The target was the DUF3572 domain-containing protein from Methylocapsa, and the binder was a nanobody of 118 residues. Both chains are numbered sequentially from their first residue.

Target sequence: MENGSSPISRSKSSPLTKEAAESIAIDVLTFIGAERVRLERFMTLSGLTPEGLRAAAEESGFLAAVLDHLAADEPMLLAFAANGGHDPSIVARARERLAPTTDDR

Starting nanobody: QVQLVESGGGLVQPGGSLRLSCAASGFTLSDAWVNWYRQVPGQGLEWVTSINWVGRTLYADSVKGRFTVSRDNPKSTVSLQMNSLKPEDTGVYYCMALVFEDFLTVHWGQGTQVTVSS

The modelled site lay almost entirely on helices of the target. Its nonpolar part included I26, L29, G33, A34, L39, L53, A57, F62 and L63. Among these sat charged residues: E19, E22, D27 and E58 were acidic, R36 and R54 basic. In the starting design, CDR3 supplied most of the nonpolar contact. M96, L98, L104 and V106 lay against T30, L29 and G33, while F100 covered L53, R54 and A57, and F103 met L39. CDR1 and CDR2 added polar contacts, with D31 salt-bridged to R54, R56 to E22, and W53 hydrogen-bonded to E58. The framework contributed a salt bridge from K64 to E19.

All structures and outcomes here were computed, not measured: each effect came from comparing how favorable the predicted interfaces looked. Each mutant was compared with the reference, meaning the best design up to that point, beginning with the starting nanobody.

The first mutant carried V54R in CDR2 and L104V in CDR3. Its modelled interaction was weaker, and the reference was kept. V54 had only grazed the target's E58, and R54 of the binder did no more, forming no salt bridge despite the opposite charge. L104 had rested on L29, G33 and L39, whereas V104 touched L39 and L53. The shorter valine probably filled the nonpolar surface less well, although the two mutations could not be separated.

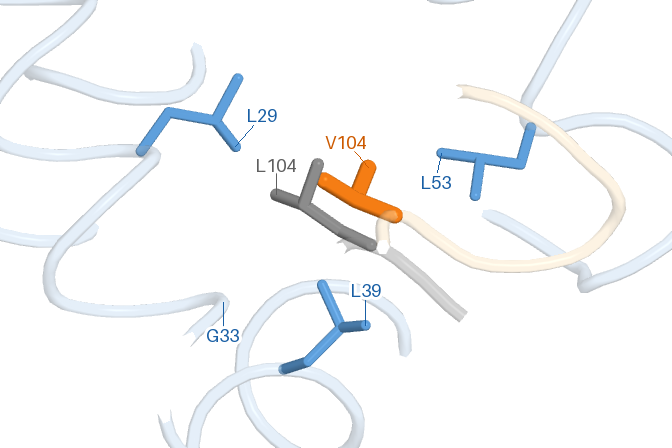
L104V with target residues L29, G33, L39 and L53; the old side chain is gray, the new one orange and the target blue. Here and below, any dashes link polar atoms that lie close in one sampled model; the text follows the consensus of the predictions, so the two can differ.

The next mutant combined L58F in CDR2 with L104F in CDR3. The modelled interaction again became weaker, so the reference did not change. F58 kept the contact with E22 and added I26 and L63, and F104 kept all of leucine's contacts and added L53. The neighboring F103, however, lost L39. The larger rings may have crowded the interface, but the contacts alone do not settle why more contact scored less well.

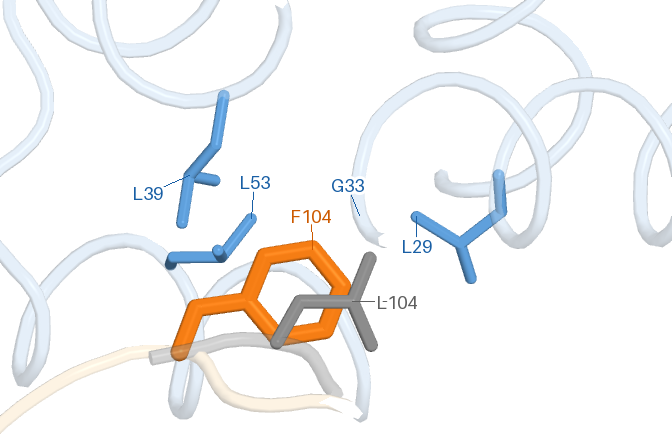
L104F beside target residues L29, G33, L39 and L53.

L104T then changed the same CDR3 position alone. The modelled interaction was weaker, and the reference stood. Where L104 had covered L29, G33 and L39, T104 only brushed L39. Threonine is smaller and more polar than leucine, which plausibly suited this nonpolar patch poorly.

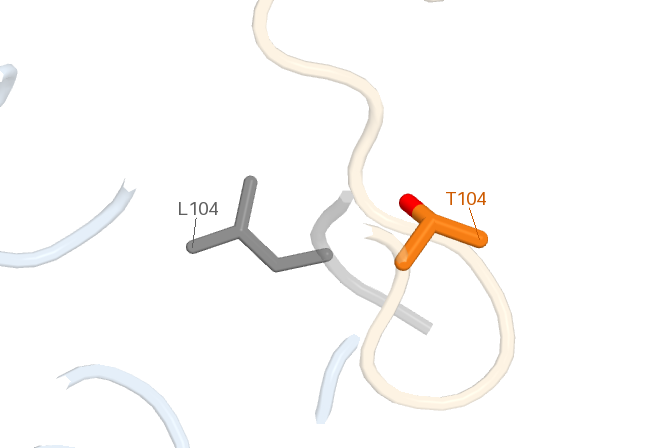
L104T, with the old binder laid onto the new pose; no target residue is close enough to be drawn.

The following mutant paired S50I in CDR2 with F100V in CDR3. Its modelled interaction was much weaker, and the reference was retained. S50 had sat at the edge of contact with I26, while F100 had lain across L53, R54 and A57. The model gave no reliable placement for the mutant, so its new contacts could not be read. Loss of the large aromatic ring may have contributed, but S50I was present too.

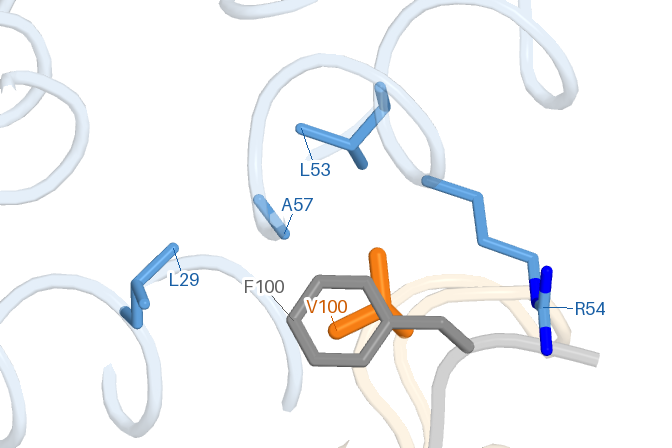
F100V laid onto the earlier design's pose, with target residues L29, L53, R54 and A57.

V54L in CDR2 and F103I in CDR3 were introduced together. The modelled interaction became stronger, and this double mutant became the new reference. L54 now rested against E58, which V54 had barely reached, and I103 held the contact with L39 that F103 had made. The gain came even though the salt bridge between R56 and E22 disappeared. Leucine's greater reach may have helped at position 54, but the pair was never split, so neither mutation can be credited alone.

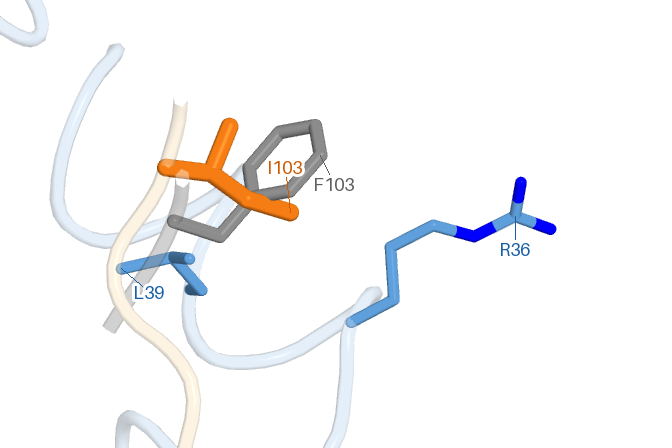
F103I beside target residues R36 and L39.

Y59N, in CDR2, was placed on this new reference. It left the modelled interaction weaker and was not carried forward. Y59 had been only marginally in contact with E19, and N59 was no closer. The listed contacts therefore do not explain the loss.

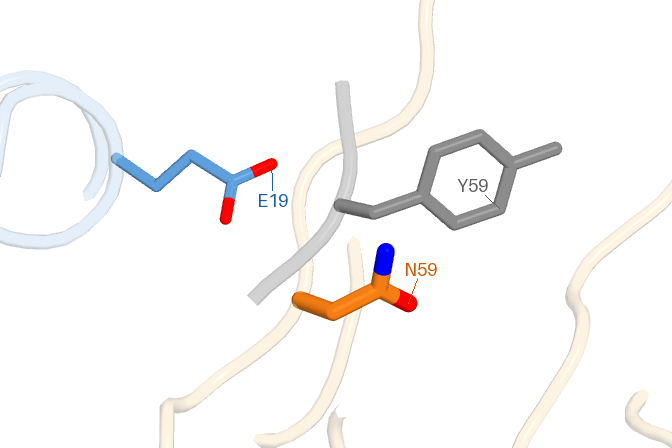
Y59N near target residue E19.

L104D brought a negative charge to the CDR3 position already seen as valine, phenylalanine and threonine. The modelled interaction was much weaker, and the reference remained in place. L104 had lain on L29, G33 and L39; with D104, no dependable pose was found. A charged side chain was probably costly to bury against such a nonpolar surface.

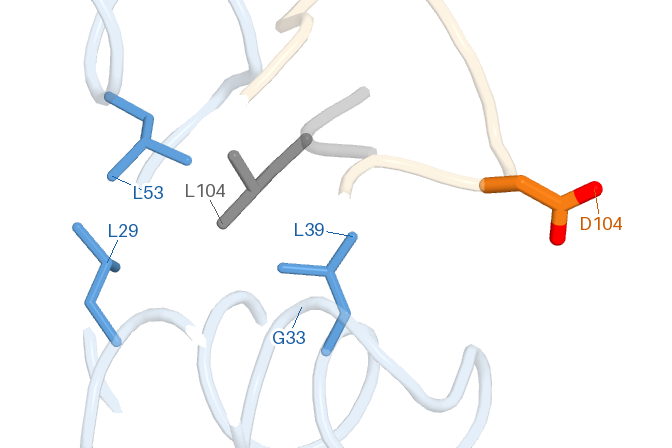
L104D laid onto the earlier design's pose, with target residues L29, G33, L39 and L53.

L98V shortened another CDR3 leucine. The modelled interaction was much weaker, and the mutant was set aside. L98 had sat against L29 and T30, but V98 held no steady contact with the target. Two neighboring contacts also went: the hydrogen bond from the S30 backbone to R54, and V106 against A34. Valine was probably too short to maintain the nonpolar contact.

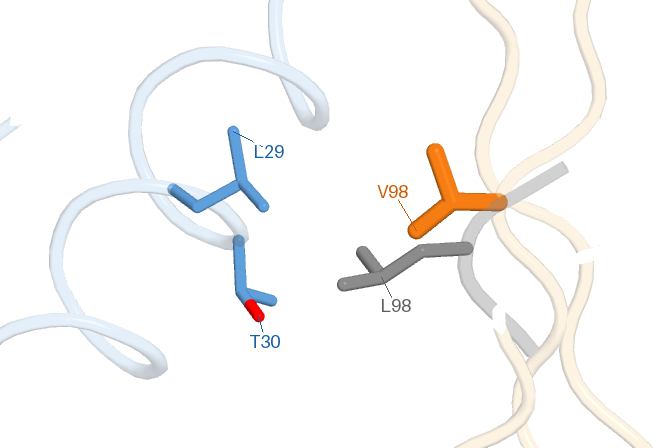
L98V with target residues L29 and T30.

L98I tested the same position with a side chain of leucine's size but a different shape. Here too the modelled interaction was much weaker, leaving the reference as it was. I98 stayed on L29 but lost T30, and V106 again lost A34, while L58 gained I26. Since isoleucine is as large and as nonpolar as leucine, the shape of the side chain probably mattered here as well as its size.

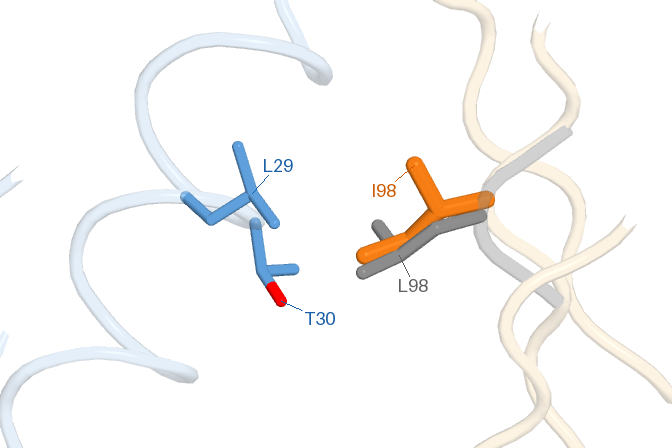
L98I with target residues L29 and T30.

S30W put a large aromatic side chain in CDR1. The modelled interaction was weaker, and the reference was not replaced. The backbone of S30 had hydrogen-bonded to R54; W30 made no lasting contact with the target, and V106 lost A34. The bulk of tryptophan may have disturbed this edge of the interface without finding a surface to cover.

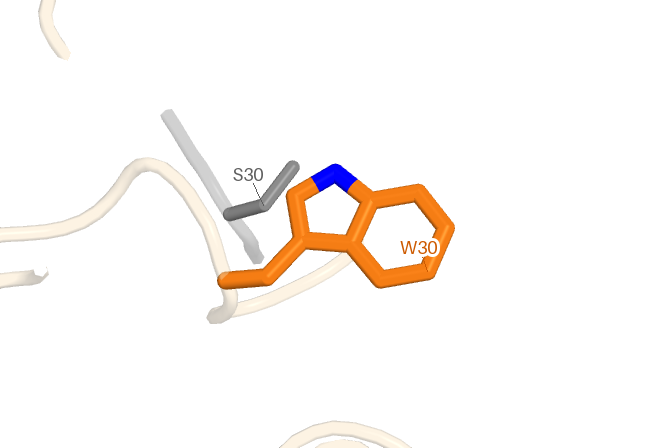
S30W in CDR1; no target residue is close enough to be drawn.

D31T, next door in CDR1, removed a negative charge. The modelled interaction was essentially unchanged, and the reference kept D31. That residue had been in contact with R54 and salt-bridged to it, whereas T31 had no steady contact, and the S30 backbone hydrogen bond to R54 vanished as well. The model thus placed little net value on these polar contacts. It also suggests that losing the S30 hydrogen bond was not enough to explain the result for S30W.

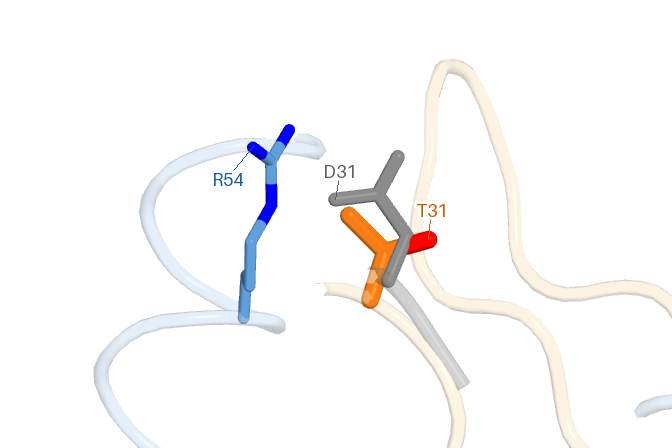
D31T with target residue R54.

L104V returned, this time alone and on the newer reference. The modelled interaction was much weaker, and the mutation was not kept. V104 held L39 but lost L29 and G33. Elsewhere, F100 lost A57 and D61 lost its hydrogen bond to T17, while W33 gained L29. With no partner mutation to share the blame, the shorter side chain itself was the probable cause.

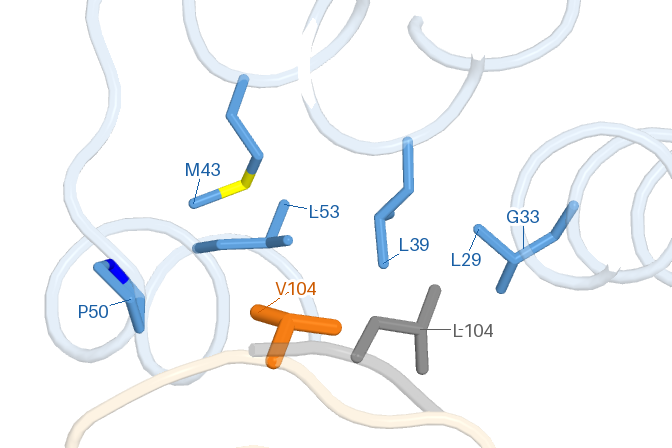
L104V on the newer reference, with target residues L29, G33, L39, M43, P50 and L53.

E101G removed a charged side chain from CDR3. The modelled interaction was stronger, and this mutant became the reference. Both E101 and G101 only skimmed P50, so little changed at the position itself, but L104 gained contact with L53. Removing a charge beside a nonpolar proline may have helped.

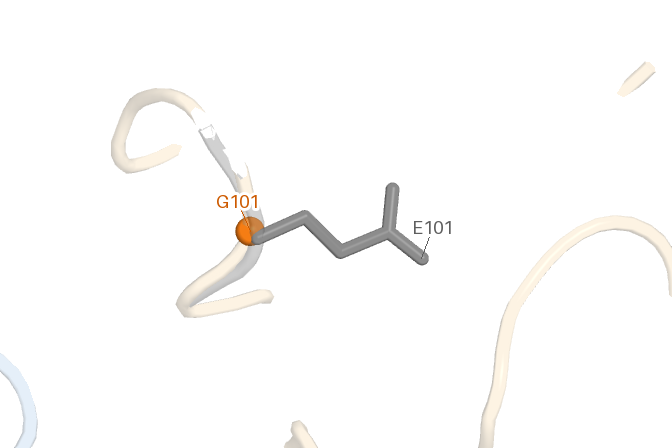
E101G in CDR3; no target residue is close enough to be drawn.

N52P in CDR2 was combined with I103E in CDR3. The modelled interaction was much weaker, and the reference was unchanged. P52 stayed at the margin of A57 and E58. I103 had been near L39, while E103 approached R36 without forming a salt bridge. W53 lost its contact and hydrogen bond with E58, moving onto L53, and the S30 backbone lost R54. Exchanging a nonpolar side chain for a charged one near L39 was probably unfavorable, but the share due to N52P is unknown.

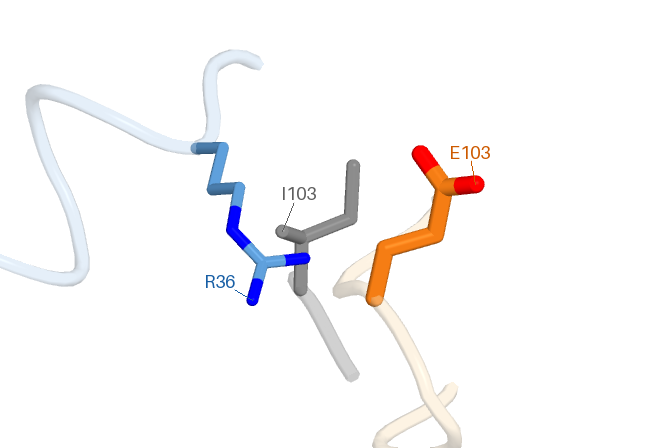
I103E, with the old binder laid onto the new pose and target residue R36 shown.

Two lysines entered CDR2 together as S50K and L58K. The modelled interaction was much weaker, and neither was adopted. S50 had been close to I26 and L58 had rested on E22; the mutant yielded no trustworthy pose. Lysine could in principle pair with E22, but bringing two positive charges into a partly nonpolar interface was probably costly.

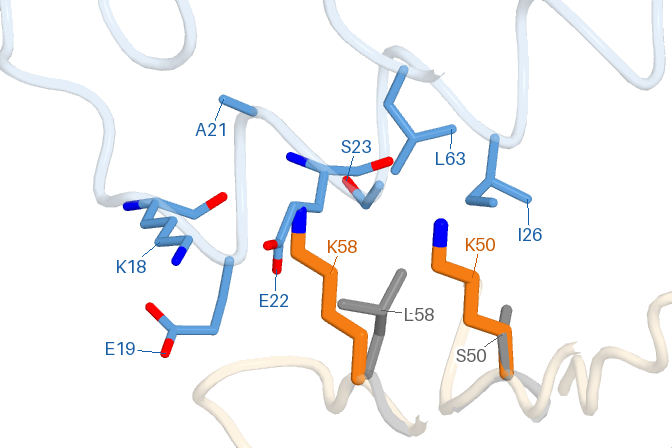
L58K and S50K laid onto the earlier design's pose, with target residues K18, E19, A21, E22, S23, I26 and L63.

V106I, in CDR3, enlarged a nonpolar side chain slightly. The modelled interaction was much weaker, so V106 stayed. I106 kept all three contacts, with T30, G33 and A34, but L104 lost L53. The additional bulk may have been poorly tolerated at a position that was already well filled.

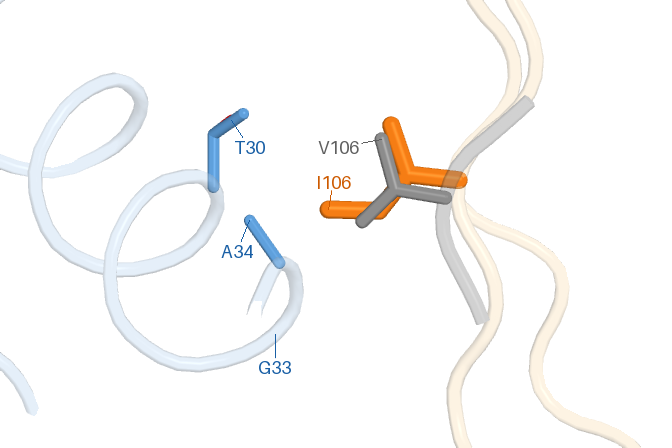
V106I with target residues T30, G33 and A34.

F100L changed the central CDR3 aromatic on its own. The modelled interaction was much weaker, and F100 was retained. F100 had covered L53, R54 and A57, but no credible pose emerged for L100. Leucine is nonpolar too, so the missing aromatic ring and its breadth were probably what counted.

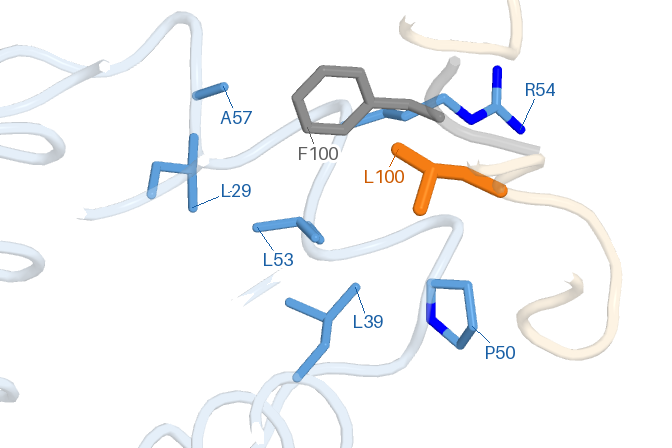
F100L laid beside target residues L29, L39, P50, L53, R54 and A57.

W53L replaced a CDR2 tryptophan with a smaller nonpolar residue. The modelled interaction was stronger, and the mutant became the reference. W53 had touched R54, A57 and E58 and hydrogen-bonded to E58; L53 of the binder kept only R54. The contacts do not explain why losing so much of them was favorable.

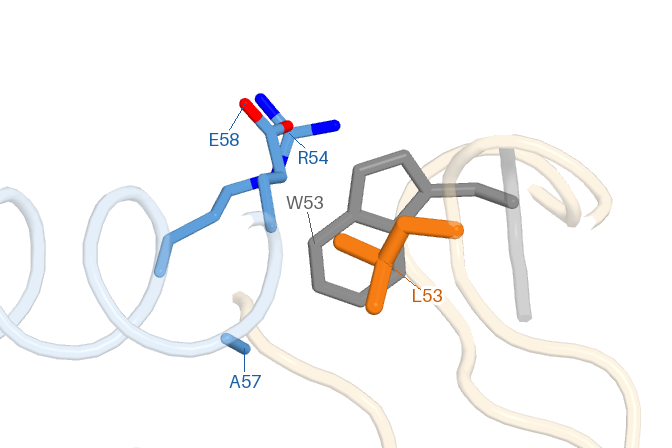
W53L with target residues R54, A57 and E58.

This last mutant was the best design overall, with a modelled interaction much stronger than that of the starting nanobody. It carried W53L, V54L, E101G and F103I.

Final nanobody: QVQLVESGGGLVQPGGSLRLSCAASGFTLSDAWVNWYRQVPGQGLEWVTSINLLGRTLYADSVKGRFTVSRDNPKSTVSLQMNSLKPEDTGVYYCMALVFGDILTVHWGQGTQVTVSS

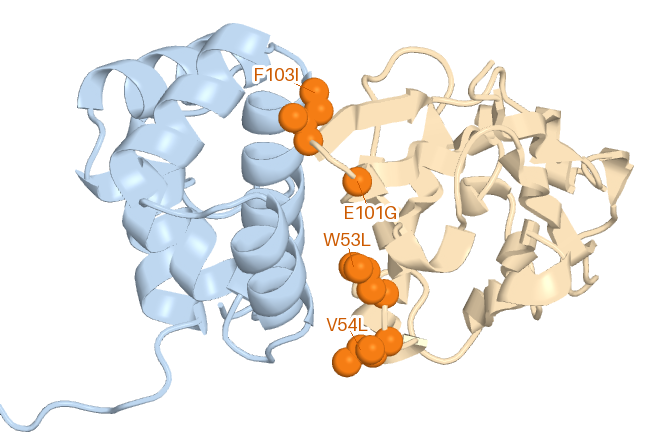
The whole final complex, with the target pale blue, the binder pale orange and the side chains that differ from the start as orange spheres.

Taken together, the predictions favor a binder that meets this target with a closely fitted nonpolar CDR3. Position 104 called for leucine, reaching L29, G33, L39 and L53: valine and threonine each weakened the modelled interaction when tested alone, as did aspartate, and phenylalanine fared no better alongside L58F. Position 98 also called for leucine, against L29 and T30, since neither valine nor isoleucine sufficed. Position 100 needed phenylalanine over L53, R54 and A57, and position 106 favored valine over isoleucine against T30, G33 and A34.

Around this core, glycine was favored over glutamate at 101, and leucine over tryptophan at 53. Leucine at 54 and isoleucine at 103 were favored only as a pair. The salt bridge from D31 to R54 appeared dispensable, while Y59 and S30 were better left alone. The predictions advise against charge at 104 and, less certainly because the mutations came in pairs, against glutamate at 103 and lysines at 50 and 58. They also caution against assuming that a larger side chain, or a longer list of contacts, means a better binder.